# Reshaping a helical minibinder against a DUF6922 protein

The starting design was an 89-residue minibinder that laid three helices against a largely helical patch of its target, a DUF6922 domain-containing protein from the Parcubacteria group. Nothing was measured at the bench: all structures and effects on binding are computed predictions.

Target sequence: MKQTREGASKKQLPEMFRPFLWWAKWEDIDIKEDKEDIIVSAINEGTLDHWRWLINTYGKETIRKVLEKRLATEFHPESRSLAKLIFSISNFQHARKGVH

Starting binder sequence: NLSDDFLDLLSDKKSLLKFFDELYNEAAKNGGGEEDLRRLFRRFVRMMVQRSGASDEKEKEILEEFDEEMKEDVDKDKVRDFIMKALNQ

A model of the two together, with the target as the first chain:
């Protein structure tokens, strides 16, 4: 009945993330594989401590790149306002202008 | 850089008020309605209260007070005054 193998388990996500990561089974969340979903969720729902953890773990540039490639509609309007100032986001991805 | 000031949220009230002013202007520039501003600053207050080490019970009390004070309208001076009051608790 033992499901956990003695593998090289990466760092576990701090328990403070658990309240807003209901989209996956907590024990299965992988900091590397689920990076973008963790970032989006924490930007939308997290506290300063969540944002600090993201920066320490992924780095500000990685976070900025994730945020800049994601569509603006994935973020609450208030989350976009905060993230724009904190991560120096020039523009969130919106619908294209429709021209080439 | 505003990101360092925000993440540090120390007892430097001037840096906090500068960040608040810029956040308000950014949100208002996007044509946000009162509900969007209420949600933004409720979240901002929550982040600050949690950063200050307040208990879950204290956080809940502060947020309920925010909701009551902002239920009719949201304006910059009301929010600013609320933030300063919450930090002194």
């Amino acid at each position: 009945m033992k499901q956990t193998r003695e593998g090289a388990s990466k760092k576990q996500l701090p328990e403070m993330f658990r309240p807003f990561l209901w989209w996956a089974k907590w024990e299965d969340i992988d900091i590397k594989e689920d990076k973008e979903d963790i970032i989006v969720s924490a930007i939308n729902e997290g506290t300063l401590d969540h944002w600090r953890w993201l920066i320490n773990t992924y780095g500000k540039e990685t976070i900025r790149k994730v945020l800049e490639k994601r569509l603006a509609t994935e973020f609450h309007p208030e989350s976009r306002s905060l993230a724009k100032l904190i991560f120096s986001i020039s523009n969130f991805q919106h619908a294209r202008k429709g021209v080439h | 850089n505003l990101s360092d000031d925000f993440l540090d949220l120390l007892s430097d009230k001037k840096s906090l008020l500068k960040f608040f002013d810029e956040l308000y202007n950014e949100a208002a520039k996007n044509g946000g309605g009162e509900e969007d501003l209420r949600r933004l600053f409720r979240r901002f207050v929550r982040m600050m209260v949690q950063r200050s080490g307040a208990s879950d019970e204290k956080e809940k009390e502060i947020l309920e007070e925010f909701d009551e004070e902002m239920k009719e309208d949201v304006d910059k001076d009301k929010v600013r005054d609320f933030i300063m009051k919450a930090l002194n608790q």

On the binder's first helix, Phe6 rested against target Leu48 and Ile86, and Leu7 against target Arg52 and Ile55. On the second, Phe19 and Leu23 covered target Leu82 and Leu85, while Glu26 formed a salt bridge with target Lys84. The third supplied Arg43, which hydrogen-bonded to the target's backbone and Ser79, and Met47, which nestled among target Thr47, Leu48, Trp51 and Leu82.

Each round changed the running best, initially this design, and was judged against it. Residues belong to the binder unless marked as the target's.

## Round 1: phenylalanine 6 to methionine, leucine 9 to isoleucine, arginine 39 to asparagine, arginine 51 to phenylalanine

This combination ranked far lower and was dropped. Phe6, Leu9 and Arg51 had all leaned on target Leu48, and Arg39 on target Glu78. The variant could not be placed reliably, so its contacts were unknown. Reshaping several neighbors of one leucine at once may have spoiled the fit.

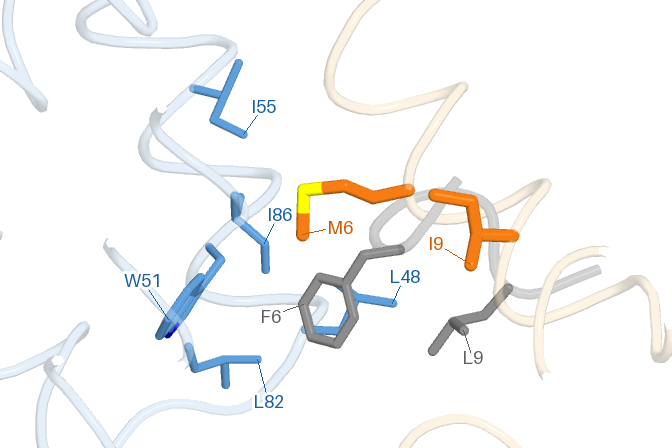
Phenylalanine 6 to methionine and leucine 9 to isoleucine, with old side chains gray, new ones orange, and target residues including Leu48 and Ile86 blue. Here and below, any dashes link polar atoms that lie close in one sampled model; the text counts only contacts that most of the models share.

## Round 2: leucine 23 to isoleucine, arginine 43 to tyrosine, methionine 47 to valine, arginine 51 to lysine

The calculation strongly disfavored these changes and found no dependable binding arrangement. Tyrosine cannot reproduce the hydrogen bonds that Arg43 donated, and valine lacks the reach of Met47. Either loss could have mattered, but neither was tested alone.

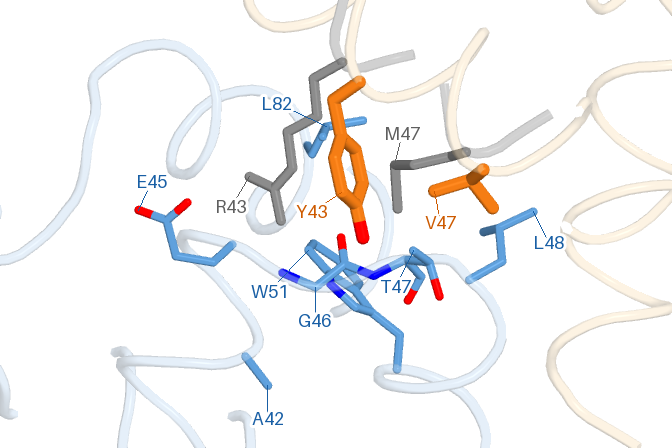
Arginine 43 to tyrosine and methionine 47 to valine, overlaid on the earlier pose near target Gly46, Leu48 and Trp51.

## Round 3: glutamate 26 to glutamine

Glutamine was predicted to be tolerated, without displacing the running best. The neutral amide gave up the salt bridge to target Lys84 and only grazed target Leu85. Lys29 also ceased to sit near that target lysine, so reduced repulsion may have offset the loss.

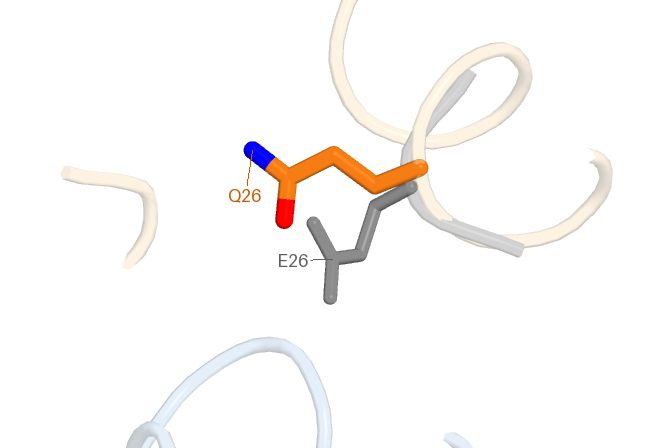
Glutamate 26 to glutamine, with the old binder superimposed on the new pose.

## Round 4: asparagine 1 to serine

With serine, the design ranked about the same, and the change was not kept. Asn1 had merely brushed target Lys60, and Ser1 found no lasting partner, suggesting that the chain's tip contributed little.

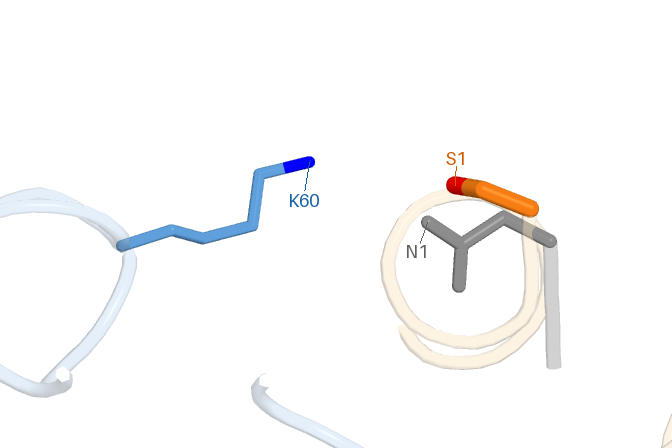
Asparagine 1 to serine, shown with target Lys60.

## Round 5: leucine 7 to methionine

The predicted effect of methionine was neutral, so leucine stayed. Met7 preserved the first helix's contacts with target Arg52 and Ile55, reached target Leu48 and added a backbone hydrogen bond with target Arg52. The contacts did not explain why these additions earned nothing.

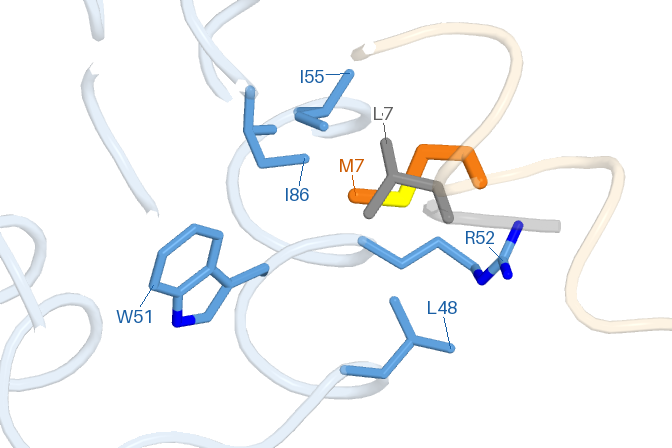
Leucine 7 to methionine among target Leu48, Arg52 and Ile55.

## Round 6: phenylalanine 6 to alanine, glutamate 22 to phenylalanine, leucine 23 to glycine, arginine 46 to glycine

Together these were predicted to be severely damaging, and no trustworthy complex emerged. Phe6 and Leu23 had covered hydrophobic target surface, whereas Glu22 and Arg46 had been peripheral. Removing the nonpolar side chains probably cost packing, and the flexible glycines may have loosened the second and third helices.

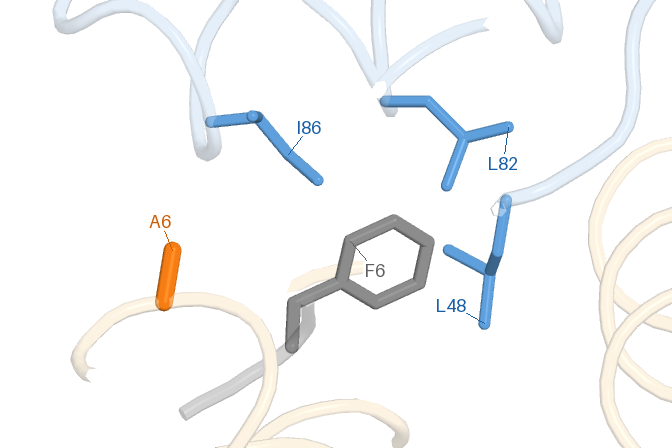
Phenylalanine 6 to alanine, overlaid on the earlier pose beside target Leu48, Leu82 and Ile86.

## Round 7: leucine 2 to tyrosine, leucine 7 to phenylalanine, asparagine 30 to aspartate, methionine 47 to phenylalanine

The variant ranked higher and became the running best, carrying all four changes forward. Tyr2 lay against target Leu85, as leucine had. Phe7 added target Leu48 to its predecessor's partners, while Phe47 retained target Thr47, Leu48 and Trp51 but not Leu82. Where Asn30 had skimmed target Ser81, Asp30 formed a salt bridge with target Lys84.

Elsewhere, Gln50 gained a hydrogen bond to the backbone of target Leu48. Broad rings on a nonpolar patch and a new charge pair were both plausible benefits, but their shares could not be separated.

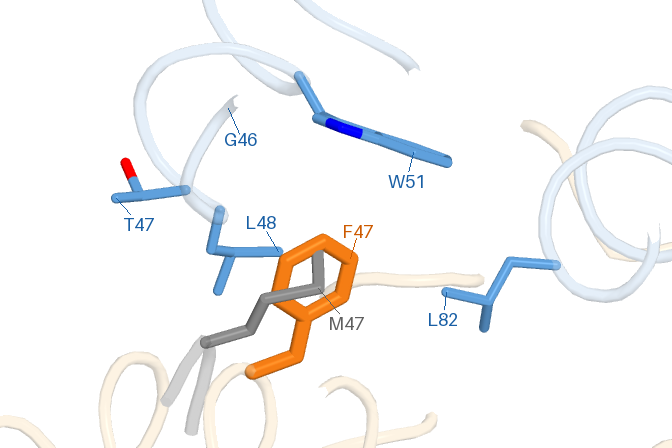
Methionine 47 to phenylalanine among target Thr47, Leu48, Trp51 and Leu82.

## Round 8: leucine 40 to glutamine

Glutamine left the ranking essentially unchanged and was not adopted. On the third helix, Leu40 had contacted target Glu78, Ser81 and Leu82. Gln40 lay against target Pro77 and Glu78, hydrogen-bonding to the proline's backbone and to target Ser81. Those bonds perhaps only repaid the cost of taking an amide out of water.

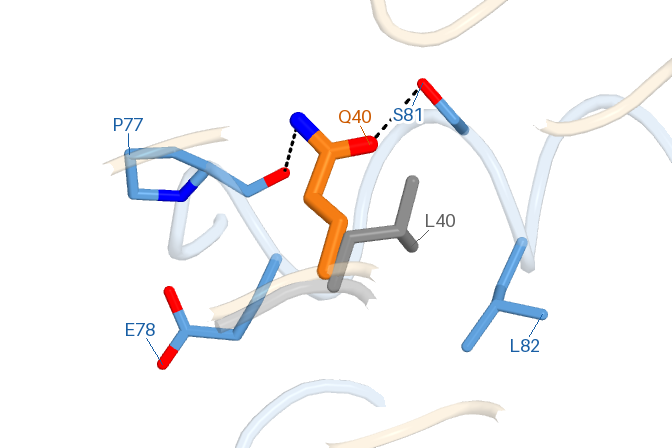
Leucine 40 to glutamine beside target Pro77, Glu78 and Ser81.

## Round 9: arginine 51 to alanine

Alanine was predicted to strengthen binding and joined the running best. Arg51 had rested on target Leu48, but held its positive charge near target Arg52. Ala51 hardly reached the leucine, while Phe47 gained contact with target Leu82. Relief of repulsion likely outweighed the lost packing. Phenylalanine had also removed this charge in round 1, but its bulk or the accompanying changes could have hidden any benefit.

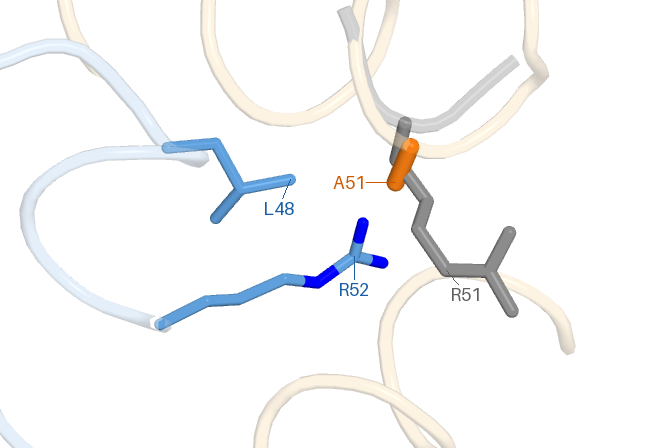
Arginine 51 to alanine next to target Leu48 and Arg52.

## Round 10: phenylalanine 7 to leucine, phenylalanine 19 to leucine, phenylalanine 47 to proline, glutamine 50 to glutamate

The predicted effect was strongly negative, leaving the binder's placement uncertain. Each contacting helix lost an aromatic ring that had covered hydrophobic target residues. Proline, which lacks a backbone amide hydrogen, may also have distorted the third helix close to where Gln50 had bonded to the target.

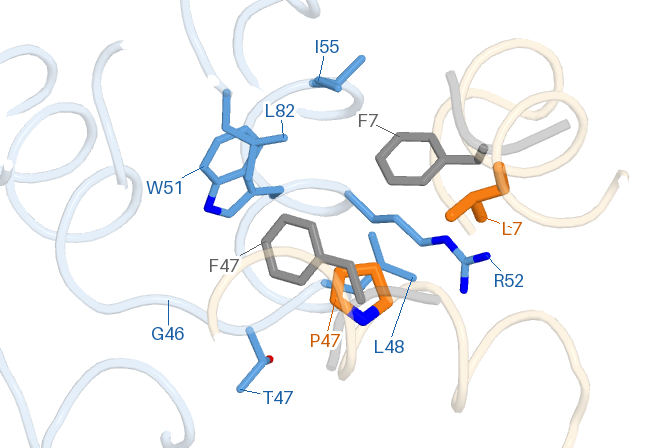
Phenylalanine 47 to proline and phenylalanine 7 to leucine, overlaid on the earlier pose near target Leu48, Trp51 and Ile55.

## Round 11: tyrosine 2 to phenylalanine, glutamate 26 to glutamine, aspartate 36 to serine, phenylalanine 47 to methionine

This set ranked lower and was discarded. Phe2 lacked Tyr2's backbone hydrogen bond with target Lys60, Gln26 lost the salt bridge to target Lys84, and Ser36 only brushed target Pro77. Met47 and Gln50 no longer packed against target Leu48. Salt bridges gained by Asp30 and Arg39 apparently did not compensate. Because Gln26 alone had been tolerated in the starting design, suspicion fell more on the other changes.

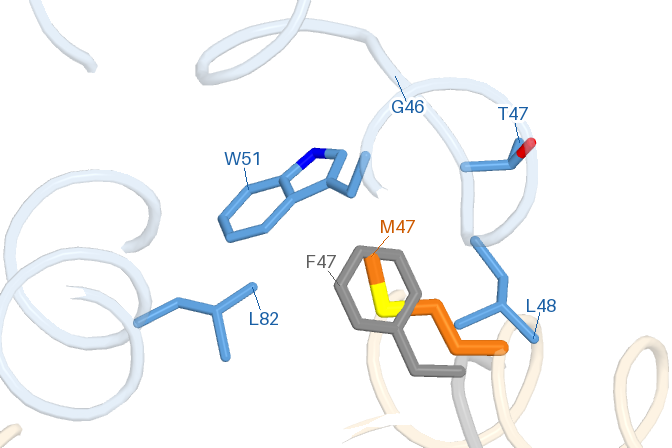
Phenylalanine 47 to methionine among target Thr47, Leu48, Trp51 and Leu82.

## Round 12: glycine 32 to leucine

The calculation favored leucine, giving a new running best. Gly32, in the loop between the second and third helices, had made no persistent contact. Leu32 settled against target Pro77 and Glu78, probably helping by burying the proline ring and the glutamate's nonpolar stem. Asp30 also gained a hydrogen bond to target Ser81 and recovered its salt bridge with target Lys84, although Asp36 now sat near the like charge of target Glu78.

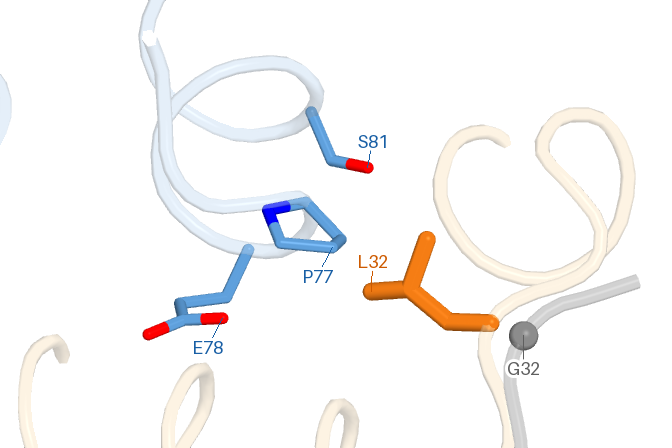
Glycine 32 to leucine beside target Pro77, Glu78 and Ser81.

## Round 13: glutamate 22 to alanine

Alanine was neither favored nor disfavored, and glutamate remained. Both residues made only glancing contact with target Leu85, consistent with a position at the rim of the interface.

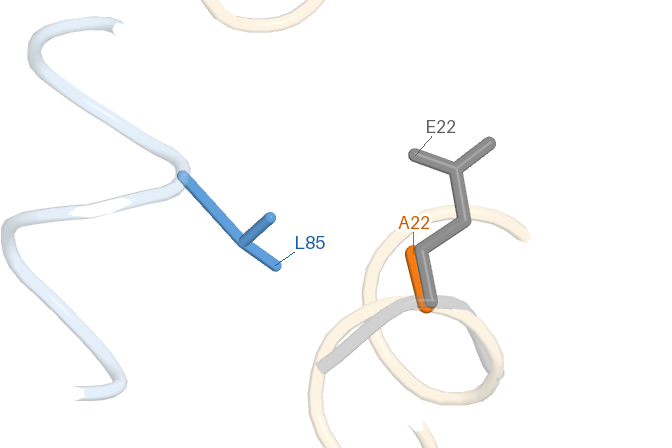
Glutamate 22 to alanine near target Leu85.

## Round 14: phenylalanine 7 to tyrosine, leucine 10 to tyrosine, phenylalanine 47 to tyrosine, glutamine 50 to valine

These changes were predicted to weaken binding greatly and were rejected. Tyr7 hydrogen-bonded to target Asp49 but left target Ile55. Tyr47 bonded to the backbone of target Gly46 but left target Trp51 and Leu82. Tyr10 stayed on target Leu48, whereas Val50 lost the glutamine's hold on that residue. The new hydroxyl bonds seemed a poor exchange for nonpolar packing, though no single change could be blamed.

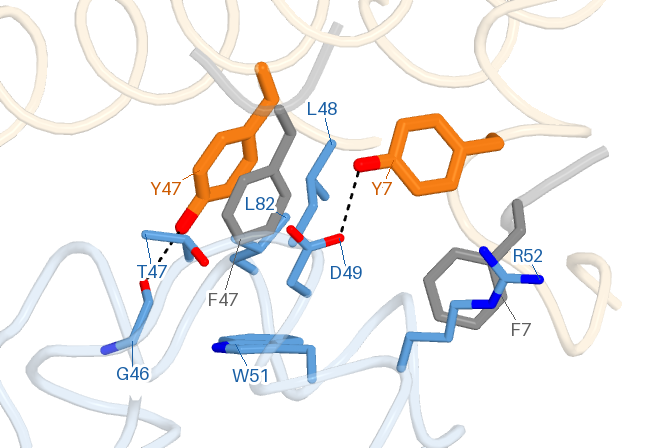
Phenylalanines 47 and 7 to tyrosine, with target Gly46, Leu48, Asp49 and Trp51.

## Round 15: tyrosine 2 to alanine

Removing the ring was predicted to be tolerated, but the running best kept it. By then Tyr2 only skirted target Leu85 and Ile86, and Ala2 had no stable contact, so there was apparently little to lose.

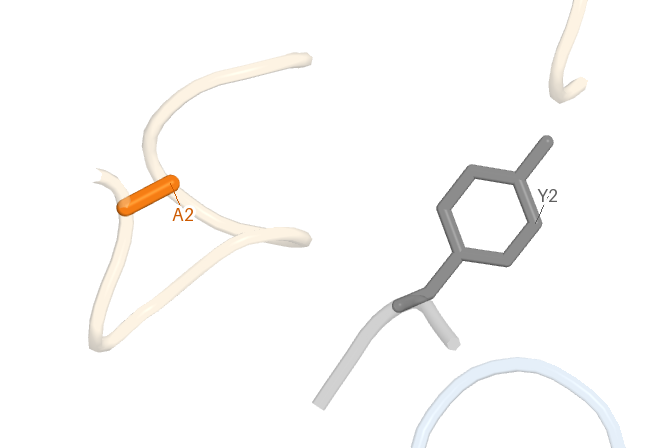
Tyrosine 2 to alanine, with the old binder superimposed on the new pose.

## Round 16: asparagine 1 to aspartate

The aspartate variant ranked about level with the running best and was not retained. Asn1 had no regular partner, while Asp1 made a backbone hydrogen bond with target Ser88. At a presumably mobile chain end, such a bond may be worth little.

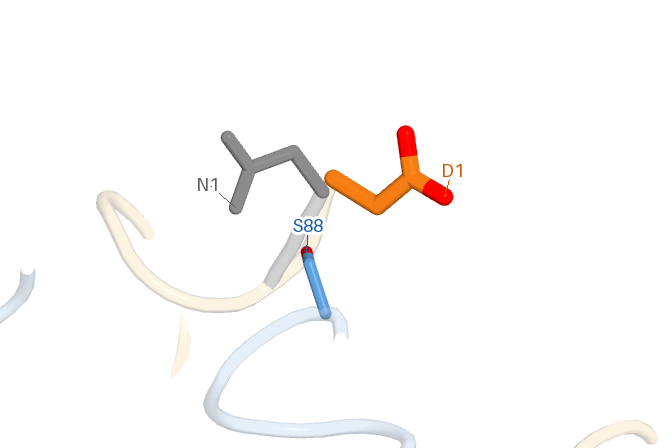
Asparagine 1 to aspartate near target Ser88.

## The resulting design and what the predictions favor

The best design overall came from round 12 and ranked far higher than the start, with a confidently predicted interface. It combined Tyr2, Phe7, Asp30, Leu32, Phe47 and Ala51.

Final binder sequence: NYSDDFFDLLSDKKSLLKFFDELYNEAAKDGLGEEDLRRLFRRFVRFMVQASGASDEKEKEILEEFDEEMKEDVDKDKVRDFIMKALNQ

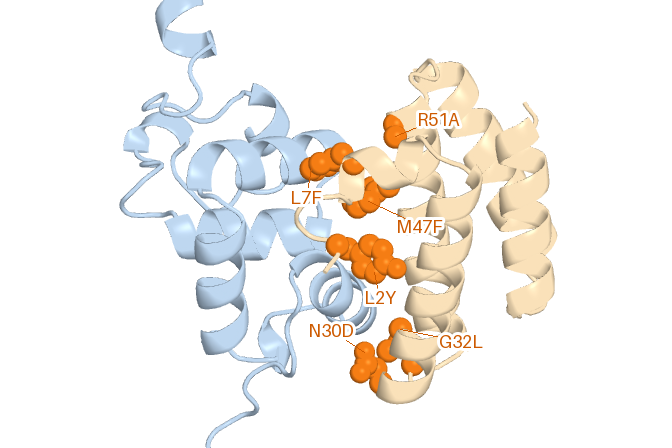
The whole final complex, with the target pale blue, the binder pale orange and side chains that differ from the start as orange spheres.

The predictions favor a hydrophobic center: Phe7, Leu10 and Phe47 around target Leu48, with Phe6, Phe19 and Leu23 over the patch formed by target Leu82, Leu85 and Ile86. Phenylalanine appears preferable at 7 and 47, although it was only tested alongside other changes. Arg43 and Gln50 supply hydrogen bonds to the target's backbone, while at the edge Glu26 and Asp30 pair with target Lys84, and Arg39 with target Glu78.

The clearest preferences, each isolated by a single change, are a small uncharged residue at 51, near target Arg52, and a leucine at 32 that reaches target Pro77. Positions 1, 2, 22, 26 and 40 appear more forgiving. The combined changes suggest avoiding glycine or proline in the contacting helices, stripping down the central nonpolar side chains, replacing Arg43, or trading hydrophobic packing for tyrosine hydrogen bonds.